How does a small helical protein hold on to a surface that is part grease and part charge? The target here, a stress-response A/B barrel domain-containing protein from Acetobacter, offers prolines, alanines, valines and phenylalanines alongside lysines, arginines and exposed backbone. A binder has to cover the nonpolar parts without depriving the polar ones of partners.

The target sequence: MKLKSRVARLVLSASFASLAAFGMSARPVLAAPALSKAAQQVRNEAHITGAARFTAPDFKPGLVRHMVMFRFNPHTTQAERNEVAKRFIALRHLSHRPDGSAPVLSIETGPQISGENADIGLEQAYLVTFRSEGDRNFYVGRPVVSDPRYFDPAHDAFKAFAAPYLEKVVVFDFPVRQAGSTEHHTELLNVQPLHFAVKGRPTNTQTTGCCSHIAKILP

The starting design, a 69-residue minibinder: MSSEERVDEIAELLRKALESADNKEERKEYFEQISELVKDASDDEFDQVYQRAAREDPDLYEVYLILII

Folding the sequences together gives this model.
């Protein structure tokens, strides 16, 4: 009697384990595959808004940072890495709209120097700054915007050049909501040098009137 | 070239690029061929290439990300 009850418990335990294992759907692997929440939102916005407005320089104005990090293919030489960096930085001047205006405000780059071992092998970072989401959208182009009237051919050509040298790319885009004020960050936002840097308060070569009023308003 | 044919060819070239990681000249040639094909690719075609790569092989998905970034 007691022996049978112990065996029955063992069998039930095995049955539960089997049912649990059987109940697990085959992972749709990493089907996660599909699109992240952010990617879905941006693509939906592009579709609803239409490419012309979505890529316009005044579409959602405000500073946007585009962080790009590379892990190189193991056979990529230092000279090849240097050429990738050179061409990436050159986009500051090569990227332009059909009217000649530049979507890119600045590009900064540097090698990986974190000792925390939380870098997943990422070796080189690029920080691209835009004045609006529209400028970011024009620069990024495909796959979000595939109409060639509405994306940057220079960035597109850079992607084609760089691809053979890369093993992994990570991208993180963010609008600047809050700044932990530094000399460098302040210069980029440079709201006051001659005028606002953010959203078209140029350092005002036109100190015409706006400076006195602005000074009264800005604490 | 039909939309399905373009997607198939891009996916095949991505697989060849993955398999040629140790051969820089072959890898460059495959990415150059992909670059020509994607000039005419629509958003829907990119999404199909993405979904095929993501479904078939995690390593192929990583090569796809390199293409689009």
């Amino acid at each position: 009697m007691k022996l049978k009850s112990r065996v029955a418990r063992l069998v039930l335990s095995a049955s539960f384990a089997s049912l649990a294992a059987f109940g697990m759907s085959a992972r749709p692997v990493l089907a996660a595959p599909a699109l992240s929440k952010a990617a879905q939102q941006v693509r939906n916005e592009a579709h609803i808004t239409g490419a012309a407005r979505f890529t316009a320089p005044d579409f959602k104005p405000g500073l946007v940072r585009h962080m790009v990090m590379f892990r190189f293919n193991p056979h990529t030489t230092q000279a090849e890495r240097n050429e990738v960096a050179k061409r990436f930085i050159a986009l500051r001047h090569l990227s332009h709209r059909p009217d000649g205006s530049a979507p890119v405000l600045s590009i900064e780059t540097g090698p990986q120097i974190s000792g925390e071992n939380a870098d997943i092998g990422l070796e080189q970072a690029y920080l691209v700054t835009f004045r609006s989401e529209g400028d970011r959208n024009f620069y990024v182009g495909r796959p979000v915007v595939s109409d060639p009237r509405y994306f940057d051919p220079a960035h597109d050509a850079f992607k084609a050049f760089a691809a053979p040298y890369l093993e992994k790319v990570v991208v993180f885009d963010f609008p600047v909501r809050q700044a932990g004020s530094t000399e460098h960050h302040t210069e980029l936002l440079n709201v006051q040098p001659l005028h606002f840097a953010v959203k078209g308060r140029p350092t005002n070569t036109q100190t015409t009137g706006c400076c006195s009023h602005i000074a009264k308003i800005l604490p | 070239m039909s939309s399905e044919e373009r997607v198939d060819e891009i996916a095949e070239l991505l697989r060849k690029a993955l398999e040629s990681a140790d051969n820089k000249e072959e890898r460059k040639e495959y990415f150059e061929q992909i670059s020509e094909l994607v000039k005419d690719a629509s958003d829907d075609e990119f999404d199909q290439v993405y979904q095929r790569a993501a479904r078939e092989d995690p390593d192929l998905y990583e090569v796809y990300l390199i293409l689009i970034i």

Structures and outcomes alike come from comparing computed models of the interface, and none is measured. Each candidate is made from the best design so far, called the reference, and its substitutions carry forward only if it improves on that design.

What happens on changing aspartate 22 to glutamate? Asp22 sits in a binder loop and hydrogen bonds to the target's His75.

Prediction: The calculation has no real preference, and the reference stays. Glu22 only grazes His75, so the hydrogen bond it gives up seems to matter little.

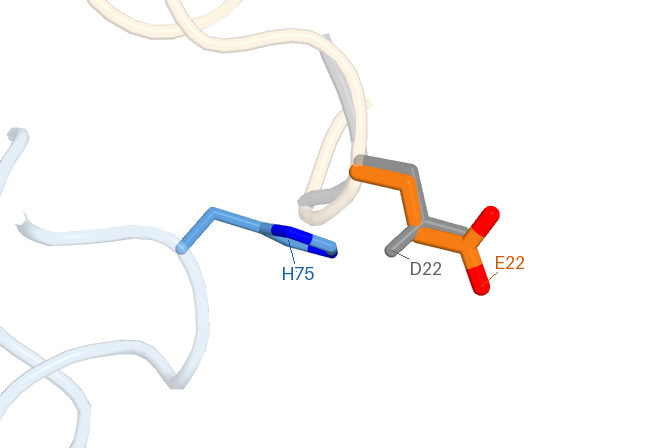
Aspartate 22 to glutamate beside target His75, with the old side chain in gray, the new one in orange and the target in blue. These views use one predicted model apiece and draw its polar contacts as dashes; the text counts only contacts that most of the models share.

What about tyrosine 50 to glutamine? In the binder's third helix, Tyr50 rests against target Pro33 and hydrogen bonds to its backbone.

Prediction: This candidate is favored and becomes the reference. Gln50 bonds to the backbone of target Ala34 instead. A slim, flexible amide may meet this stretch of backbone more comfortably than a hydroxyl on a rigid ring.

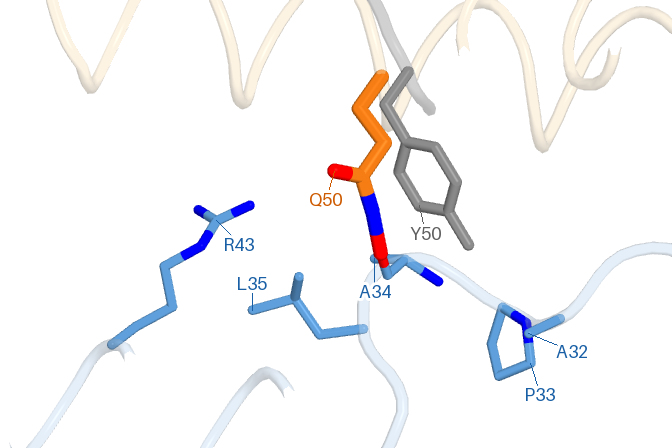
Tyrosine 50 to glutamine, with target Ala32, Pro33, Ala34, Leu35 and Arg43.

Does proline 58 to aspartate make a difference? Pro58, in the binder's fourth helix, just brushes target Val29.

Prediction: The result is about even, so proline remains. Asp58 finds no lasting partner on the target, and there is little contact here to lose.

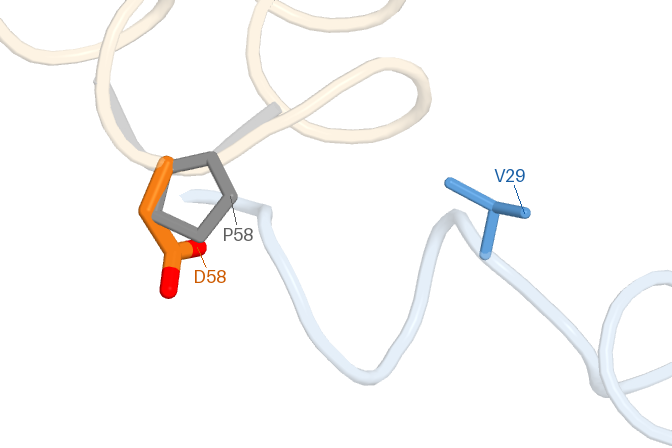
Proline 58 to aspartate, with target Val29.

How does aspartate 57 to threonine fare? This binder loop residue has no stable contact with the target.

Prediction: The calculation is indifferent, and the reference is unchanged. Thr57 stays out of the interface too.

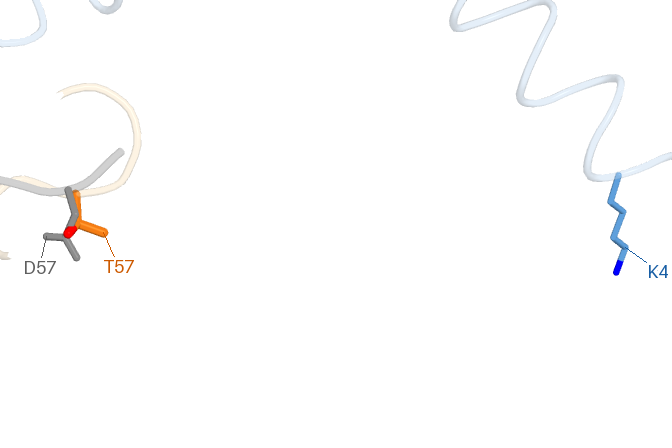
Aspartate 57 to threonine, with target Lys4.

What follows from changing leucine 18 to aspartate? Leu18 belongs to the binder's first helix and does not consistently touch the target.

Prediction: The substitution is disfavored and dropped. Asp18 makes no regular contact either, so the interface offers no explanation. Leucine may help hold the binder's helices together, a job poorly suited to a charged residue with low helix propensity.

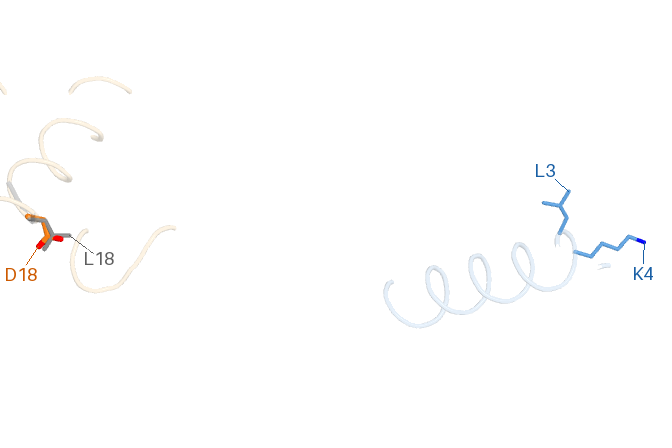
Leucine 18 to aspartate, with target Leu3 and Lys4.

And aspartate 57 to asparagine? This removes the charge but keeps the shape of a binder loop residue that has no steady target partner.

Prediction: Little changes, and Asp57 stays. Asn57 also leaves the target alone, suggesting that charge here is unimportant.

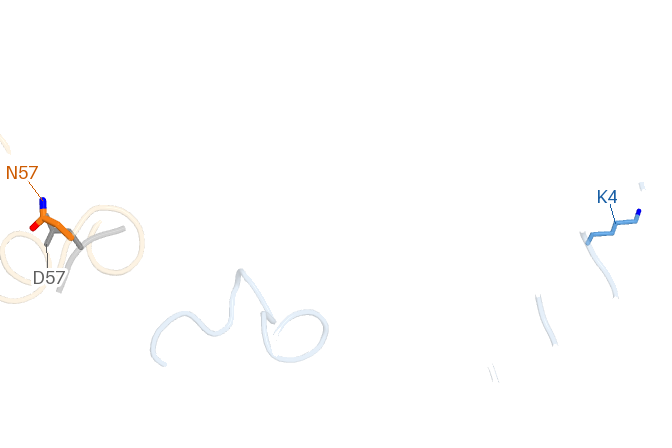
Aspartate 57 to asparagine, with target Lys4.

What if glutamine 50 to phenylalanine, isoleucine 66 to tryptophan, leucine 67 to aspartate and isoleucine 69 to tryptophan come together? Binder Gln50 bonds to the backbone of target Ala34. In the fourth helix, Ile66 lies against target Ala163, Leu166 and Glu167, while Leu67 skims target Lys159. Ile69, the binder's last residue, contacts target Phe70, Lys159 and Val169 and makes a backbone hydrogen bond to His155.

Prediction: The calculation strongly disfavors the set, and none of it is kept. The binder cannot be placed reliably, leaving no new contacts to interpret. Two tryptophans may crowd the interface, but the blame cannot be assigned to any one substitution.

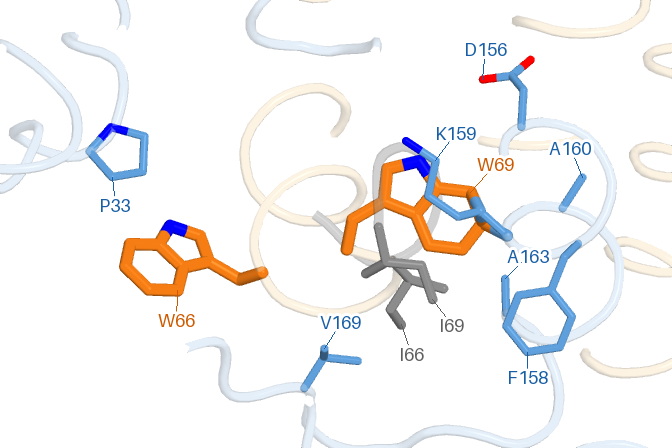
Isoleucines 69 and 66 to tryptophan, with target residues including Phe158, Lys159, Ala163 and Val169.

What does glutamate 62 to phenylalanine do? From the binder's fourth helix, Glu62 forms a salt bridge with target Lys168.

Prediction: It is disfavored, so glutamate stays. Phe62 leans on Lys168, and elsewhere binder Asp43 loses its hydrogen bond to target Ser146. Nonpolar contact with the lysine apparently does not replace pairing with its charge.

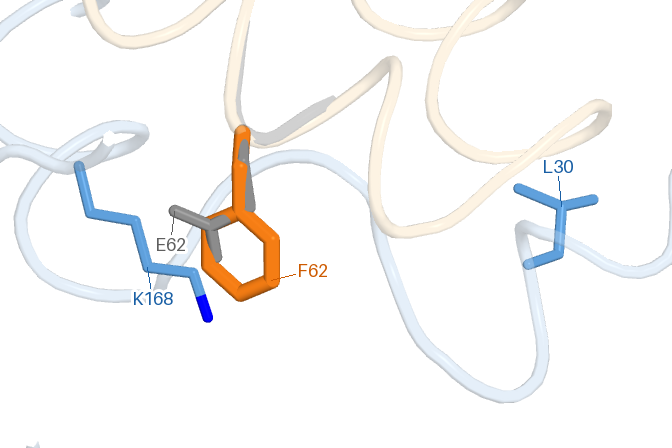
Glutamate 62 to phenylalanine, with target Leu30 and Lys168.

How about glutamine 50 to valine, at the binder position that bonds to the backbone of target Ala34?

Prediction: The calculation disfavors valine, and the reference holds. Val50 has no persistent target contact, the binder shifts, and its Ile69 loses the backbone hydrogen bond to target His155. Valine is short and its side chain cannot hydrogen bond, which probably removes a tether.

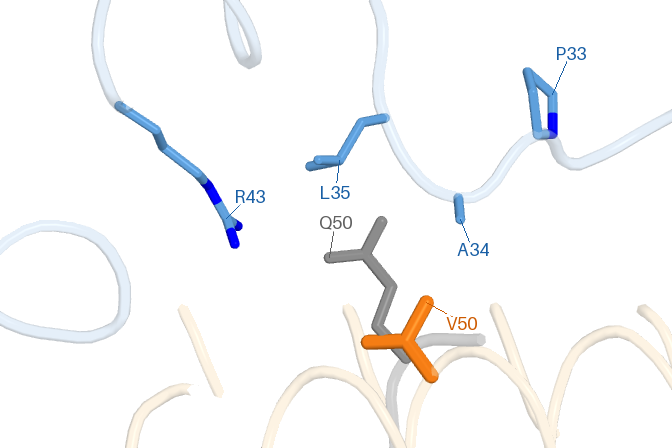
Glutamine 50 to valine, with target Pro33, Ala34, Leu35 and Arg43.

What is the effect of phenylalanine 31 to tyrosine? The ring of Phe31, in the binder's second helix, covers target Ala163 and Pro164.

Prediction: The added hydroxyl is disfavored, and Phe31 is retained. The modelled placement becomes too uncertain to read contacts from. One possibility is that this nonpolar patch gives the hydroxyl neither room nor a partner.

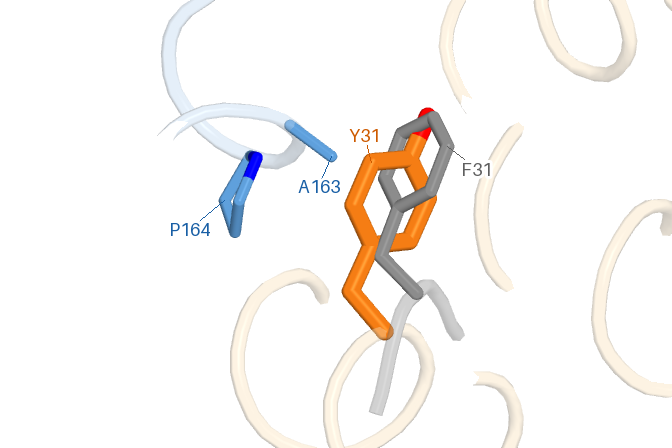
Phenylalanine 31 to tyrosine, with target Ala163 and Pro164.

How does a candidate combining glutamate 19 to methionine, tyrosine 61 to histidine, glutamate 62 to tyrosine and isoleucine 69 to valine compare? Glu19, in the binder's first helix, has no regular target contact. In the fourth helix, Tyr61 grazes target Ala32 and Pro33, and Glu62 pairs with target Lys168. Ile69 meets target Phe70, Lys159, Val169 and His155.

Prediction: The combination is disfavored and set aside. Met19 and His61 make no lasting contact, and Tyr62 rests on Lys168 without a salt bridge. Val69 touches target Val169 and Val171 but loses the other partners, while binder Arg55 gains contact with target Leu30. The losses at 62 and 69 are plausible causes, though neither is isolated.

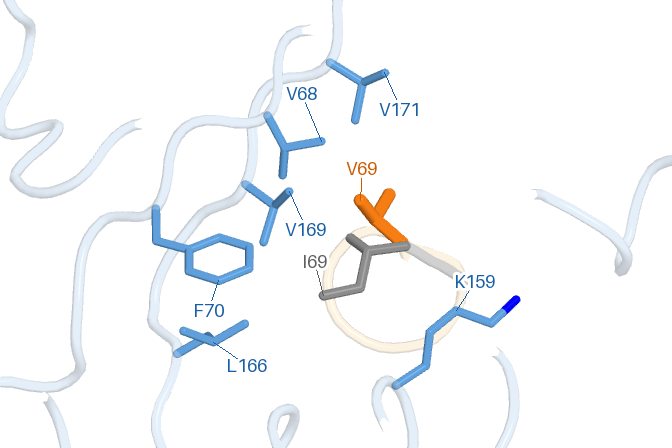
Isoleucine 69 to valine, with target residues including Phe70, Lys159, Val169 and Val171.

What comes of glutamine 50 to lysine? A long, positive side chain replaces the binder amide that bonds to target Ala34.

Prediction: Lysine is disfavored by the calculation, leaving Gln50 in place. Lys50 only skims target Pro33 and Leu35, the binder moves, and its Gln51 settles against target Ala32. Length and polarity alone seem unable to reproduce glutamine's bond to the backbone.

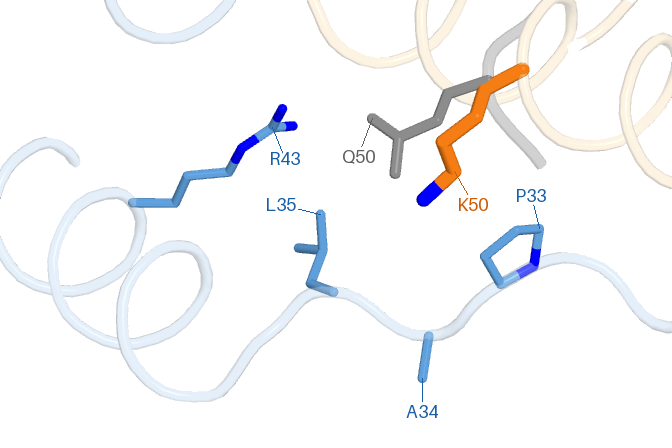
Glutamine 50 to lysine, with target Pro33, Ala34, Leu35 and Arg43.

What happens with serine 35 to phenylalanine? Ser35, in the binder's second helix, makes only glancing contact with target Ala160.

Prediction: The calculation favors it, and Phe35 joins the reference. The ring lies across target Lys159, Ala160 and Ala163, and the binder's position shifts. Two alanine methyl groups and a lysine's hydrocarbon stem likely provide a nonpolar shelf that serine is too small to cover.

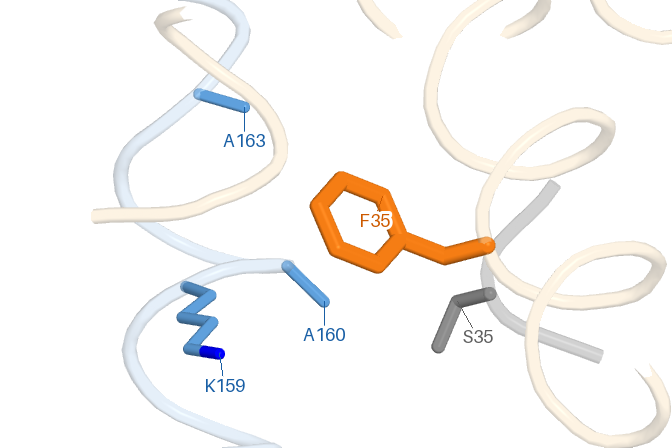
Serine 35 to phenylalanine, with target Lys159, Ala160 and Ala163.

What about glutamate 62 to lysine, reversing the charge of the binder residue paired with target Lys168?

Prediction: The reversal is disfavored and is not carried forward. Lys62 holds no target contact, and the like charges may repel. Together with the phenylalanine result at this position, this points to the salt bridge as the useful feature.

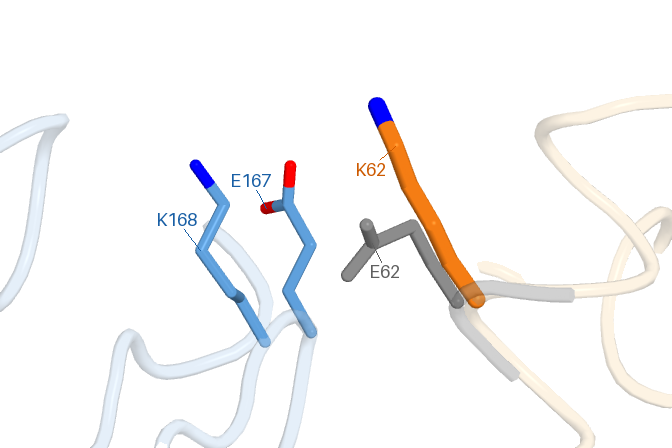
Glutamate 62 to lysine, with target Glu167 and Lys168.

Does tyrosine 61 to methionine matter? In the current reference, binder Tyr61 sits against target Ala32.

Prediction: The two come out roughly level, and tyrosine stays. Met61 has no steady partner, so the ring's contact appears dispensable.

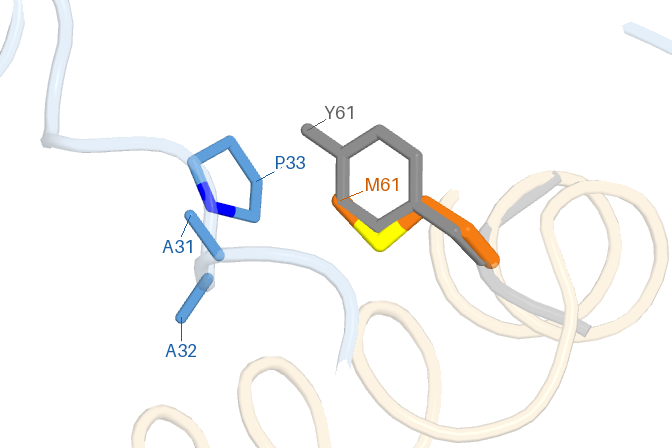
Tyrosine 61 to methionine, with target Ala31, Ala32 and Pro33.

How does isoleucine 69 to phenylalanine fare? At the binder's tip, Ile69 touches target Phe70, Lys159 and Val169, with a backbone hydrogen bond to His155.

Prediction: Phenylalanine is favored, giving a new reference. Phe69 keeps all those contacts and adds target Val68, Phe158 and Leu166. The ring probably fills the hydrophobic pocket between the target's strands and helix more completely.

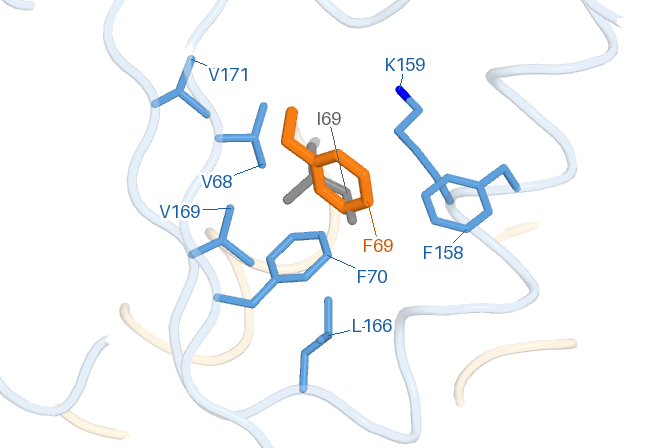
Isoleucine 69 to phenylalanine, with target residues including Val68, Phe70, Phe158, Leu166 and Val169.

What does aspartate 22 to glycine do? This removes a binder loop side chain that now both rests on target His75 and hydrogen bonds to it.

Prediction: It is neither favored nor disfavored, so Asp22 remains. Gly22 scarcely reaches His75, which again suggests that this bond adds little.

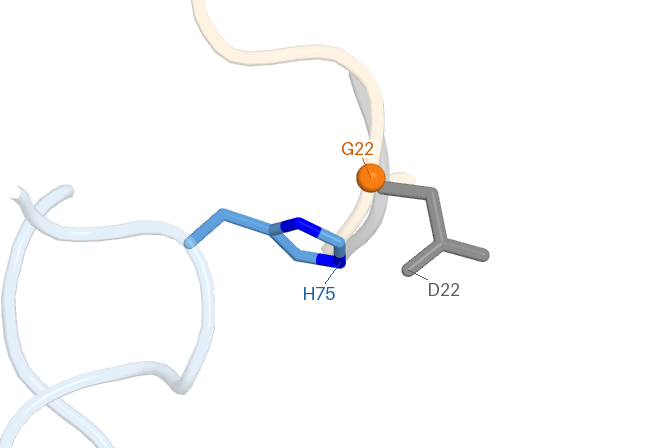
Aspartate 22 to glycine, with target His75.

What results from combining aspartate 43 to threonine, arginine 55 to alanine, aspartate 57 to serine and proline 58 to aspartate? In the binder's third helix, Asp43 now hydrogen bonds to target His47, and Arg55 brushes target Val29 and Leu30. Asp57 and Pro58 have no stable target contacts.

Prediction: The calculation favors this candidate, and all four substitutions are kept. Thr43 sits against target Arg43 and hydrogen bonds to the backbone of target Pro143, while the other three make no lasting contact. Threonine's mix of methyl and hydroxyl groups is a plausible reason, but it is never tested alone, so the credit belongs to the set.

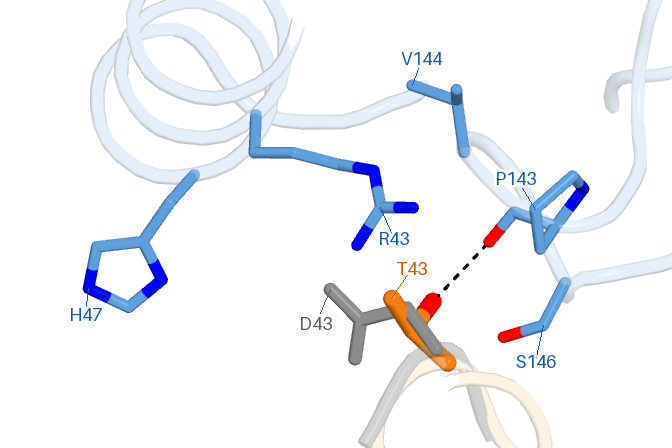
Binder aspartate 43 to threonine, with target Arg43, His47, Pro143, Val144 and Ser146.

That candidate is the best overall, and the calculation favors it over the start by a large margin. It carries Phe35, Thr43, Gln50, Ala55, Ser57, Asp58 and Phe69.

The final sequence: MSSEERVDEIAELLRKALESADNKEERKEYFEQIFELVKDASTDEFDQVQQRAAAESDDLYEVYLILIF

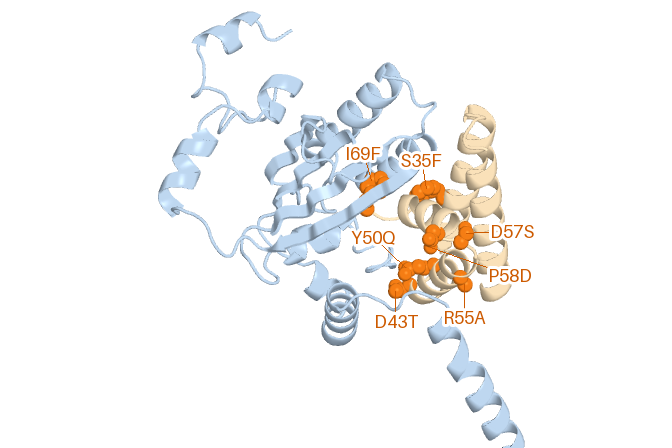
The final complex, with the target in pale blue, the binder in pale orange and side chains that differ from the start as orange spheres.

So what does this target want? The predictions favor aromatic rings on its nonpolar surfaces: binder Phe69 in the pocket lined by target Val68, Phe70, Phe158, Leu166 and Val169, and binder Phe31 and Phe35 on the target helix around Ala163. Binder Ile66 adds nonpolar contact nearby.

Around that core, the predictions favor specific polar partners. Binder position 62 is best served by a negative charge facing target Lys168. Glutamine is the preferred residue among those tried at 50, although its bond to target Ala34 is not among the final contacts, and threonine at 43 is favored as part of a group. The final model also pairs binder Lys24 with target Glu80, binder Asp47 with target Arg43, and binder Arg27 with the target backbone at Pro164 and Leu166, but no substitution tests these. Binder positions 22, 57, 58 and 61 tolerate the single changes tried.

The predictions argue against a hydroxyl on the ring at 31, valine or lysine at 50, loss of the acid at 62, and aspartate at 18, even though that position makes no steady target contact. Bulk also calls for care: the candidate that includes tryptophans at both 66 and 69 is strongly disfavored, whereas single phenylalanines at 35 and 69 are favored where they find nonpolar surface to cover.